Researcher: The target is polyhydroxyalkanoic acid synthase from Ignavibacteriota, possibly a single domain of it: MSRIKKQFQTKYKADELKNWVSAELLPNPMLSQAINQAAWNGYDLFLDTKIGKGNIIIRDYLVDIDFELNFIGSMASKTIEDTLDQEFKKLESKK

The starting antibody Fv, numbered sequentially along each chain, is: VH: EVKLLESGGGLVKPGGSLKLSCTASGISSNDLIASWVRQIPEKRLEWVASIVLGLSTLYPDSVAGRFTISRDNVRNILYLQMSSLRSEDTALYYCARGVDLEYWGQGTLVTVSS VL: DIVMTQAAFSNPVTLGTSASISCRSTKSALGSDGKQILYWYLQKPGQSPQLLIYQAYIRASGVPNRFSSSGSGTDFTLRISRVEAEDVGVYYCAQRDPKSYTFGGGTKLEIK

Folding the sequences together gives this model.
């Protein structure tokens, strides 16, 4: 059973993080090709995708990702995790 | 109509290299999984590579470290770079597309012989 | 490692009668999503393999309803009712998990 549970501490407030998720994280080719539905409820994002489903929860200085991968997602789980880690490193390296 | 066409097979000596190509028409390049499957002359089928989400690659131990699958989504071409070839790699190599291997090409023959 | 076992030949059948092809695996085909990730393929003489059945029970597009599959876990059976001459070929079961794709050795369907 493949599940991605990740917490990322950041230097940004929730509004900045929400904009970044929409503008930078979700358009990443690893993720965007597979999205069936994305639904915001405030700072909570529900994602239903061809590779699984789950939530991205945004708070000040924190992004919490909890995603249950289906069979296809499980085949690529390490690559997905590495992609997330890389994107958050890029975010934190900005001035 | 989906058409897959393999090319690049041929005769090669042990230790040599070949690069196979598979062109596709009638199918979008945004399918999530593309694969290579080989058929040994005694009619066994053996999976040899898959590429998932255009980036993640999977191989059986028999070819890991020697074969590399890659994909050009703009041109809709699937590749298999084979190196350190052995006589047991002699087979008809099929390109296959889809999660369930829904579409197959006609195969390209690779013969590894001294 | 997953090993999938099929007899090399079916019992010869008379046209219009039923045939059954068995497949046994060393690992359950049940995936984490509750689906059986088991496949059946047919390779007719001189042709590439073609998908017959996926998710253990679902016929691929264009496959006649005289093909069906039953079983679960490690044991599966493909059933062909009213066998026709065009059904001649080698039938492969296959199983997939997140790391691998494994084919059985194939079962050749013979007509009396």
């Amino acid at each position: 059973m493949s599940r991605i549970k990740k917490q990322f501490q950041t230097k940004y407030k929730a509004d900045e993080l929400k904009n970044w998720v929409s503008a930078e994280l979700l358009p990443n080719p690893m993720l965007s090709q597979a999205i069936n539905q994305a639904a915001w409820n405030g700072y909570d994002l529900f994602l239903d995708t061809k590779i699984g489903k789950g939530n991205i929860i945004i708070r000040d200085y924190l992004v919490d990702i909890d995603f249950e991968l289906n069979f296809i997602g499980s085949m690529a789980s390490k690559t997905i995790e590495d992609t997330l880690d890389q994107e958050f490193k890029k975010l934190e390296s900005k001035k | 109509e989906v058409k897959l066409l393999e090319s690049g097979g041929g005769l090669v000596k042990p230790g040599g290299s070949l690069k196979l190509s598979c062109t596709a028409s009638g199918i979008s390049s945004n399918d999530l999984i593309a694969s290579w499957v080989r058929q040994i002359p005694e009619k066994r089928l053996e999976w040899v590579a898959s590429i998932v989400l255009g980036l993640s690659t999977l191989y059986p131990d028999s070819v890991a470290g020697r074969f590399t699958i890659s994909r050009d989504n703009v041109r809709n071409i699937l590749y298999l770079q084979m190196s350190s070839l052995r006589s047991e790699d002699t087979a008809l190599y099929y390109c296959a597309r889809g999660v369930d291997l829904e579409y197959w090409g006609q195969g390209t023959l690779v013969t590894v012989s001294s | 490692d997953i090993v999938m076992t099929q007899a090399a030949f079916s019992n010869p059948v008379t046209l219009g009668t039923s045939a059954s092809i068995s497949c046994r695996s060393t690992k359950s085909a049940l995936g984490s999503d509750g689906k059986q990730i088991l496949y059946w393929y047919l390779q007719k003489p001189g042709q590439s393999p073609q998908l017959l059945i996926y998710q253990a029970y679902i016929r691929a597009s264009g496959v006649p309803n005289r093909f069906s599959s039953s079983g679960s876990g490690t044991d599966f059976t493909l059933r062909i009712s009213r066998v026709e001459a065009e059904d001649v070929g080698v039938y492969y079961c296959a199983q997939r998990d997140p790391k691998s794709y494994t084919f059985g050795g194939g079962t050749k369907l013979e007509i009396k």

Modeller: Every structure and every effect on binding described here comes from computation, not from experiment.

Researcher: What does VH I33→V, in CDR-H1, do?

Modeller: Computed binding goes up, and this variant becomes the parent sequence. Isoleucine rests against target M75, while valine, one carbon smaller, meets both M75 and I72. VH S56 also gains packing against target T79, and VH V99 against target F71. The shorter hydrophobic side chain may let this helical stretch of the target settle closer.

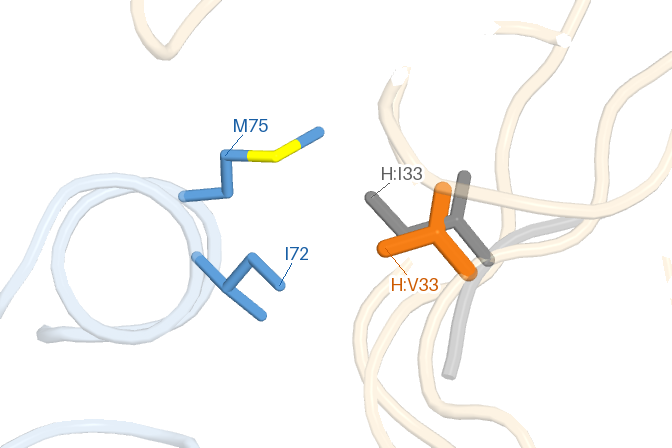
VH I33→V, with the old side chain in gray, the new one in orange, and target I72 and M75 in blue. Here and below, any dashes link polar atoms that lie close in one sampled model; only those that persist from model to model count as bonds in the text.

Researcher: What about VH L32→N in CDR-H1 together with VH V52→S in CDR-H2?

Modeller: That variant is expected to be a far weaker binder. In the parent sequence, VH L32 lies against target K50 and I72, and VH V52 against target M75 and A76. The variant cannot be placed reliably on the target, so its contacts are unknown. Polar groups probably suit these largely nonpolar surfaces poorly, though either mutation could be responsible.

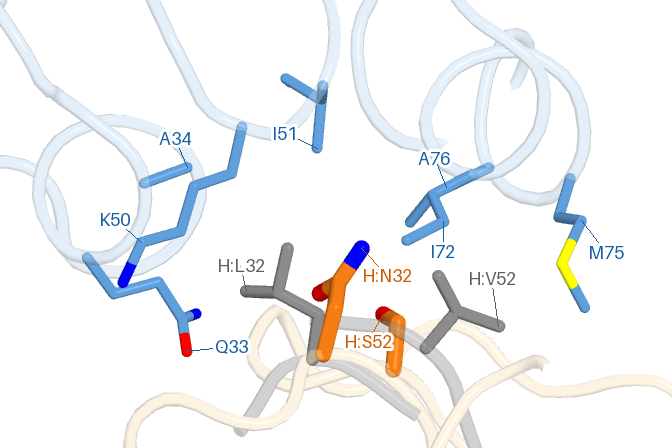
VH L32→N and V52→S laid onto the earlier design's pose, near target K50, I72, M75 and A76.

Researcher: How does VH V99→K, in CDR-H3, fare?

Modeller: It underperforms in silico, so valine stays. Valine touches target F71 and I72, whereas lysine keeps only I72. A flexible, charged side chain seems a poor substitute for a compact hydrophobic one beside these nonpolar residues.

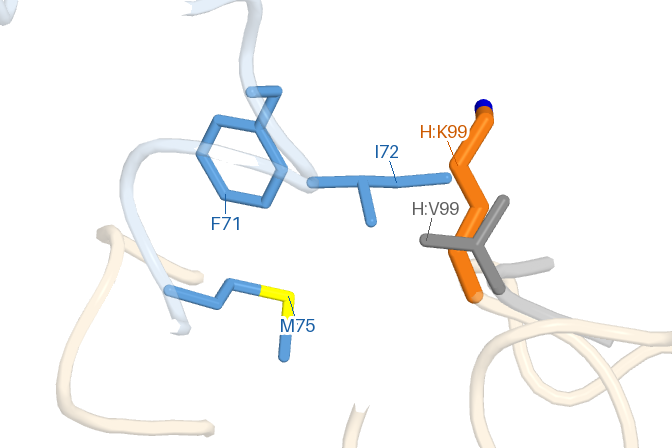
VH V99→K beside target F71, I72 and M75.

Researcher: And VH V33→A, back in CDR-H1?

Modeller: Computed binding drops sharply. Valine sits against target I72 and M75, and with alanine no dependable arrangement of the complex emerges. My inference is that a lone methyl group is too short to fill the space against those side chains.

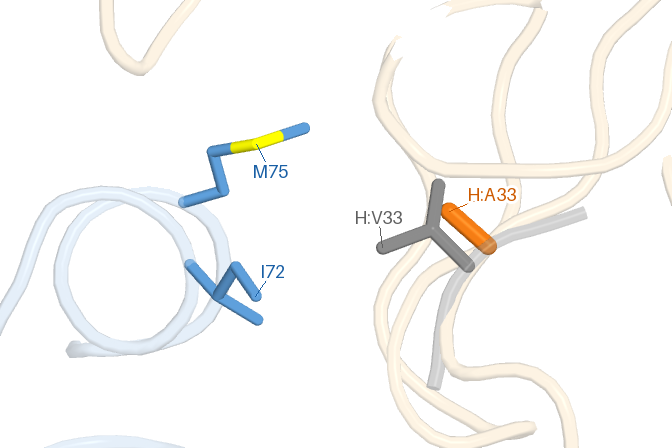
VH V33→A beside target I72 and M75.

Researcher: What does VH V33→F give at the same position?

Modeller: It underperforms in silico by a wide margin, and valine is kept. The binding geometry is again uncertain, so I cannot say what replaces valine's contacts with target I72 and M75. The ring may simply be too bulky. With valine ahead of alanine, isoleucine and phenylalanine, this site appears to select closely for size.

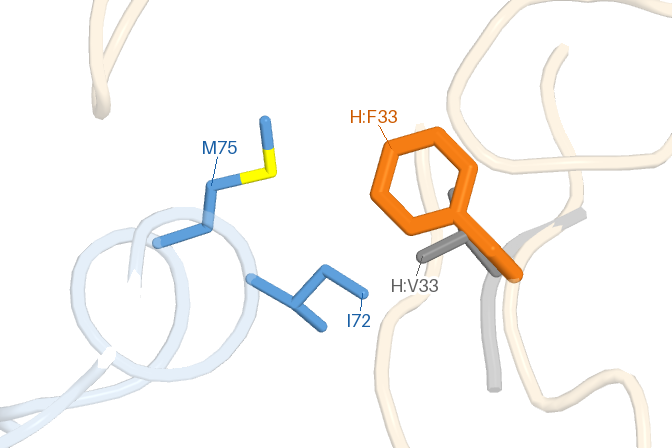
VH V33→F with target I72 and M75.

Researcher: In CDR-L1, what happens with VL S32→D and VL I37→M?

Modeller: The pair is expected to make a stronger binder, and both enter the parent sequence. VL I37 has no consistent target contact just before this change, while methionine reaches target F71. VL S32 hydrogen-bonds to the backbone of target M1, which aspartate only grazes. A flexible methionine fitting against the aromatic ring is a plausible source of the gain, but neither mutation is seen alone.

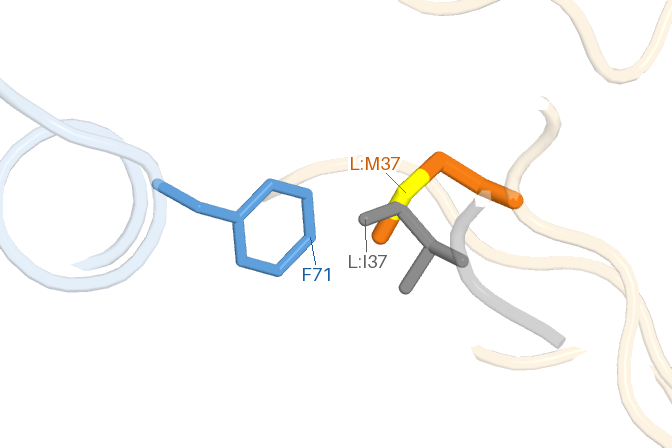
VL I37→M beside target F71.

Researcher: What comes of VL D97→E, in CDR-L3?

Modeller: Computed binding is essentially unchanged, and aspartate stays. Either residue makes only glancing contact with target F71. The extra methylene preserves the charge and appears to add nothing useful at the interface.

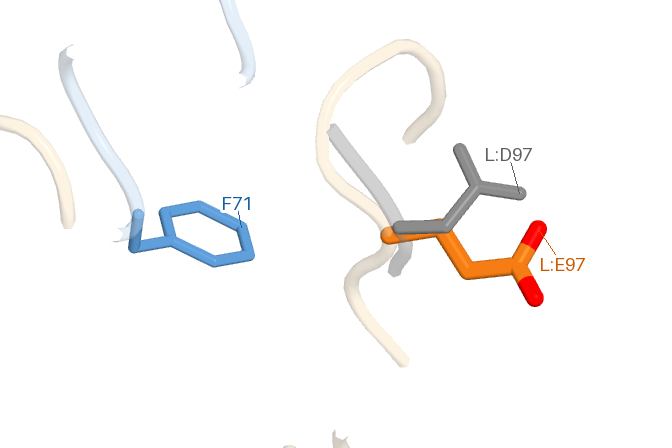
VL D97→E near target F71.

Researcher: And VH L55→W, in CDR-H2?

Modeller: It performs about the same in silico and is not carried forward. Leucine lies against target P29 and M30. Tryptophan keeps M30 and exchanges P29 for target T79 and I80, while VL K99 gains hydrogen bonds to the backbone of target S74 and M75. The contacts do not explain why these additions bring no advantage.

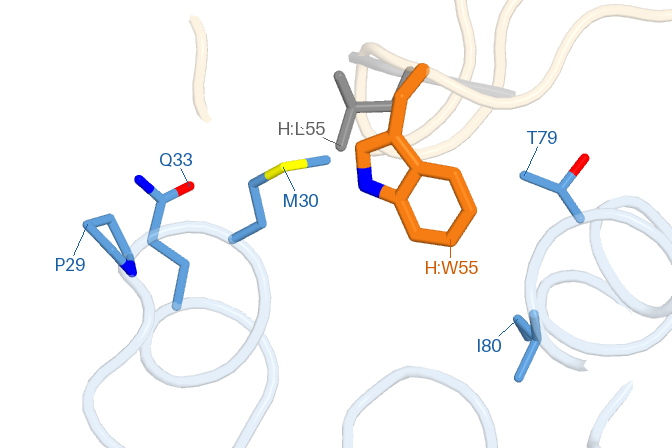
VH L55→W among target P29, M30, T79 and I80.

Researcher: How about VH L55→I with VH S56→V, in the same loop?

Modeller: Computed binding holds level, so the parent sequence stands. Isoleucine preserves leucine's contacts with target P29 and M30. Valine keeps serine's contacts with target A76 and T79 and adds M30, but cannot make the hydrogen bond to T79. VH V52 also loses target A76. The gains and losses may cancel.

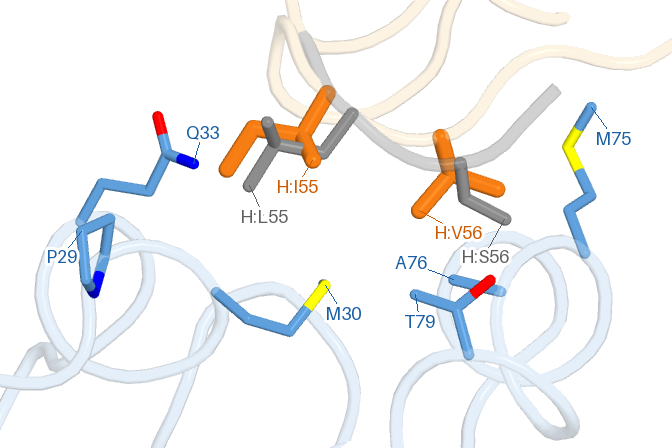
VH L55→I and S56→V with target P29, M30, A76 and T79.

Researcher: What do VH G54→V and VH L55→R do there?

Modeller: Together they outperform the parent sequence in silico, and both are adopted. Glycine has no lasting contact, whereas valine covers target P29 and M30, previously the partners of VH L55. Arginine lies along target M30 and T79 and hydrogen-bonds to T83, which suits a long aliphatic stem with a polar tip. Elsewhere, VH L32 gains contact with target Q33, the VH L53 backbone loses its hydrogen bond to that residue, and VL D32 forms one with the backbone of target M1. Broader coverage by the loop may explain the gain, but the credit cannot be divided.

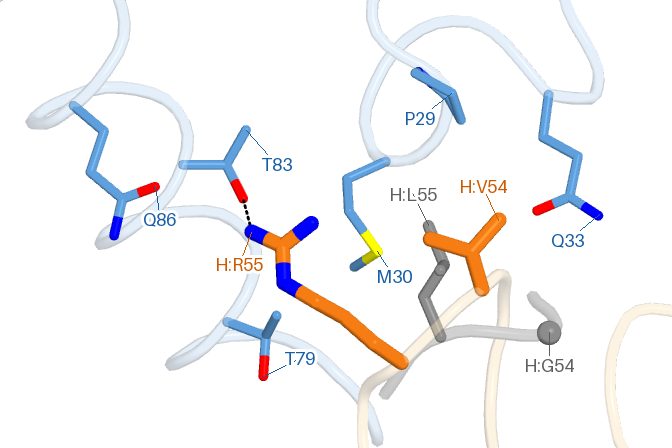
VH G54→V and L55→R with target P29, M30, T79 and T83.

Researcher: What is the effect of the neighbouring mutation VH S56→A?

Modeller: Computed binding rises, and alanine joins the parent sequence. It stays against target A76 and T79 while giving up serine's hydrogen bond to T79. VH L32 and L53 also lose contact with target Q33. Those losses do not account for an improvement. Possibly the serine hydroxyl costs more to remove from water than its hydrogen bond repays.

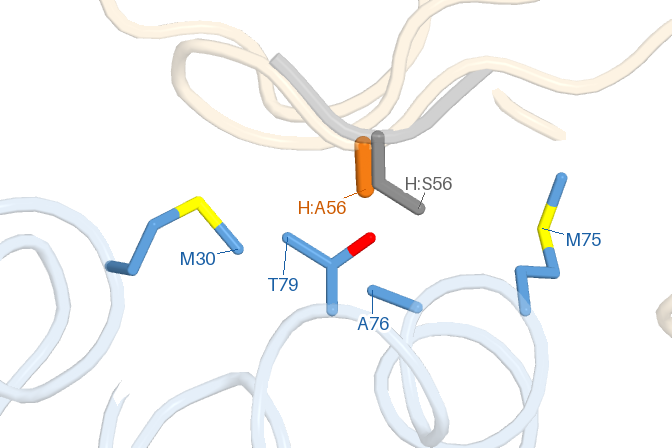
VH S56→A beside target A76 and T79.

Researcher: Returning to CDR-H3, what about VH V99→F?

Modeller: This is expected to be a weaker binder, so valine remains. Phenylalanine keeps target F71 and I72 and extends to M75, but VH V33 and VL R96 both lose their contact with that methionine. The ring seems to gain its reach by disturbing the packing of its neighbours.

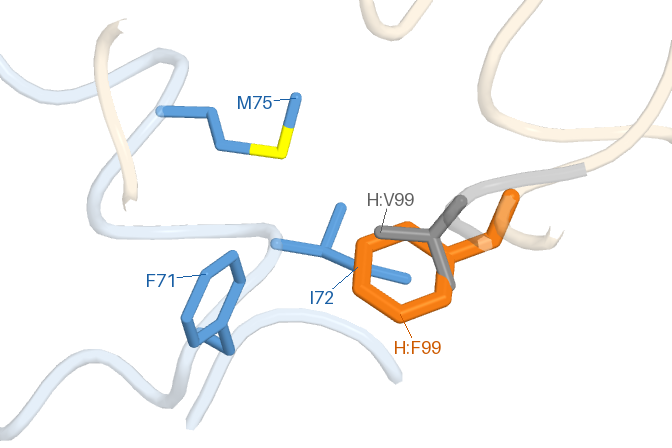
VH V99→F with target F71, I72 and M75.

Researcher: How does VH V52→L combined with VH V54→Y fare in CDR-H2?

Modeller: Computed binding falls steeply. Leucine keeps target M75 but loses A76. Tyrosine gives up valine's contacts with target P29 and M30 and merely brushes Q33. VH V33 also loses target M75, and VH R55 loses both target M30 and its hydrogen bond to T83. One or both larger side chains may push the loop out of position.

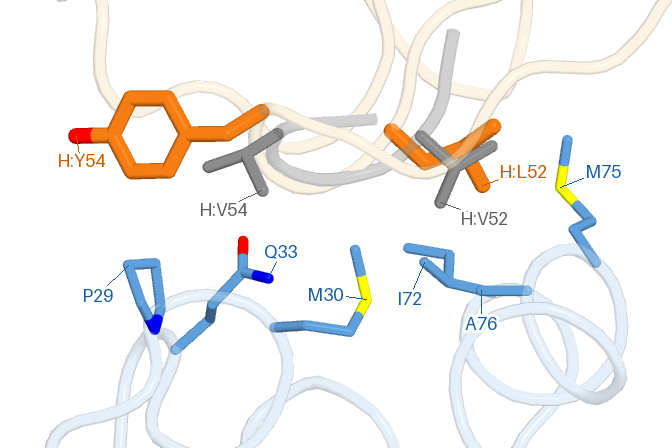
VH V52→L and V54→Y among target P29, M30, Q33, M75 and A76.

Researcher: And VH V99→L in CDR-H3 with VL D33→F in CDR-L1?

Modeller: The variant is expected to bind about as well as the parent sequence, and neither mutation is kept. Leucine meets target F71 and I72 just as valine does. Phenylalanine retains aspartate's contact with target M1 and adds N70 and F71, with no net benefit. Leucine looks tolerable here, although opposing effects could be hidden in the pair.

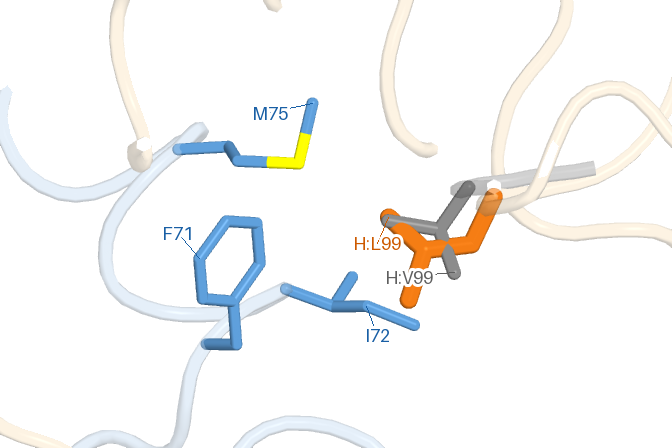
VH V99→L beside target F71, I72 and M75.

Researcher: What follows from VH A56→S in CDR-H2 and VL M37→L in CDR-L1?

Modeller: The combination underperforms in silico and is set aside. Serine keeps target A76 and T79 and restores the hydrogen bond to T79, while leucine, like methionine, touches target F71. Alanine already beats serine as a single mutation, so the reversal probably contributes. The effect of leucine is unresolved.

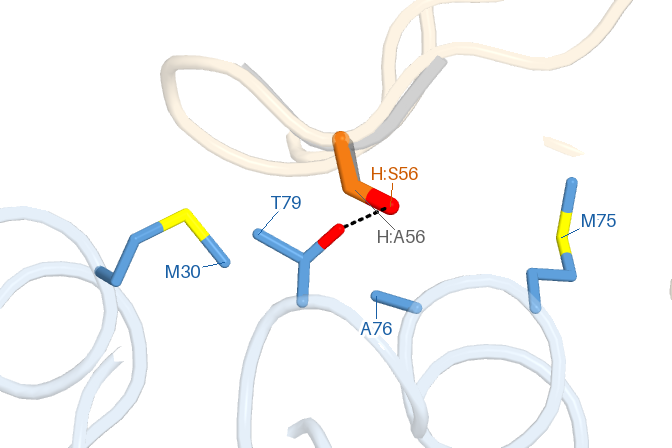
VH A56→S with target A76 and T79.

Researcher: What about VH L53→F with VH V54→Y, both in CDR-H2?

Modeller: A much weaker binder is expected. Leucine lies against target M30 and I51, and phenylalanine keeps M30 but trades hydrophobic I51 for polar Q33. Tyrosine holds target P29 without M30, and VL R96 loses target M75. Aromatic rings may fit this patch badly. Both variants containing VH Y54 do very poorly, but each carries another mutation too.

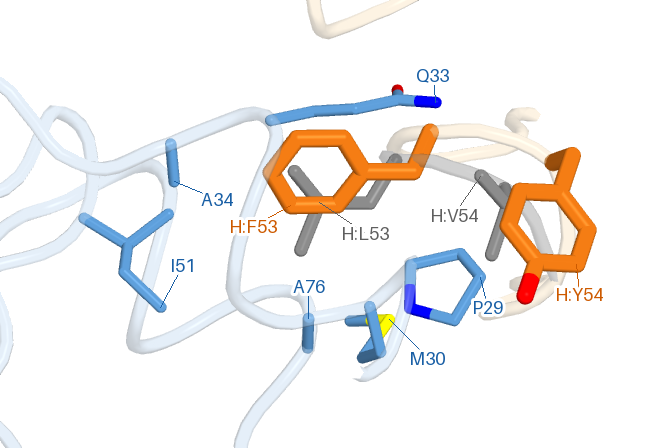
VH L53→F and V54→Y among target P29, M30, Q33 and I51.

Researcher: How do VH L53→G in CDR-H2 and VH V99→I in CDR-H3 do?

Modeller: They underperform heavily in silico. Glycine loses leucine's contacts with target M30 and I51 and scarcely reaches Q33, and VH V54 comes away from target P29. Isoleucine preserves valine's contacts with target F71 and I72. That points toward the missing leucine side chain, and perhaps a looser loop, though the pair does not isolate the cause.

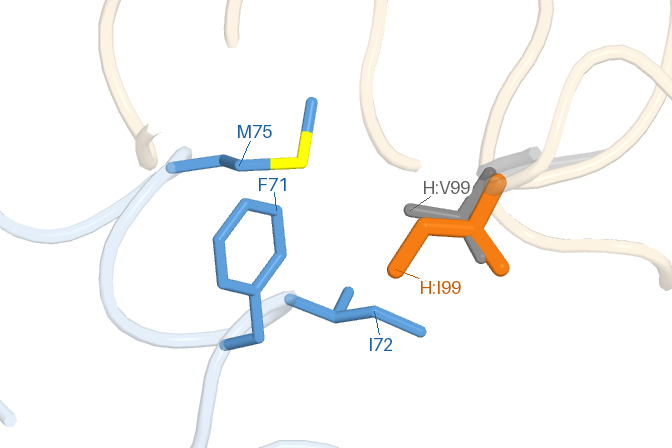
VH V99→I beside target F71, I72 and M75.

Researcher: What does VH L101→F, in CDR-H3, do?

Modeller: Computed binding stays about where it is, and leucine is retained. Neither side chain makes a sustained contact with the target, which probably explains the indifference. VL R96 loses target M75 without an evident penalty.

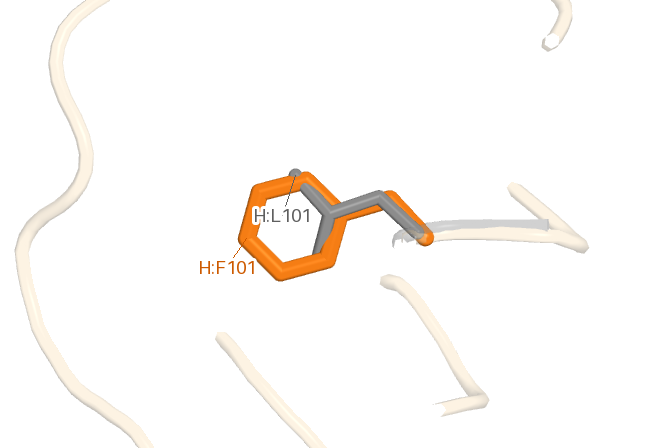
VH L101→F, with no target residue close enough to be drawn.

Researcher: Which design comes out best overall?

Modeller: The one carrying VH I33→V, G54→V, L55→R and S56→A, with VL S32→D and I37→M. It is expected to be a far stronger binder than the starting Fv, and its interface is predicted with confidence.

Its sequence is: VH: EVKLLESGGGLVKPGGSLKLSCTASGISSNDLVASWVRQIPEKRLEWVASIVLVRATLYPDSVAGRFTISRDNVRNILYLQMSSLRSEDTALYYCARGVDLEYWGQGTLVTVSS VL: DIVMTQAAFSNPVTLGTSASISCRSTKSALGDDGKQMLYWYLQKPGQSPQLLIYQAYIRASGVPNRFSSSGSGTDFTLRISRVEAEDVGVYYCAQRDPKSYTFGGGTKLEIK

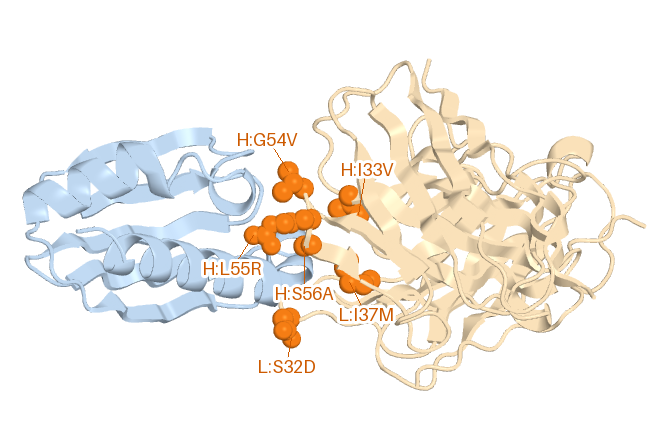
The whole final complex, with the target in pale blue, the binder in pale orange and the side chains that differ from the start as orange spheres.

Researcher: What does this target want from a binder?

Modeller: The predictions favor closely fitted, mostly aliphatic side chains against the helical stretch bearing target F71, I72, M75 and A76. The clearest preference is valine at VH 33, with valine at VH 99 also ahead of lysine and phenylalanine. VH L32, V52 and L58, together with VL M37, R96 and P98, complete that surface. At VH 56, facing target A76 and T79, alanine is favored over serine despite the lost hydrogen bond.

Around target P29, M30 and I51, they favor VH L53 and V54, with VH R55 reaching out to hydrogen-bond to target T83. These preferences, like that for VL D32 beside target M1 and VL M37 beside target F71, rest on paired mutations and are less certain.

They argue against alanine or phenylalanine at VH 33, and against lysine or phenylalanine at VH 99. The paired mutations also suggest avoiding polar replacements at VH 32 and 52, extra bulk across VH 52 to 54, and removal of the VH 53 side chain. Larger residues that touch more of the target often bring no computed gain, so a side chain's fit with its neighbours appears to matter more than its reach.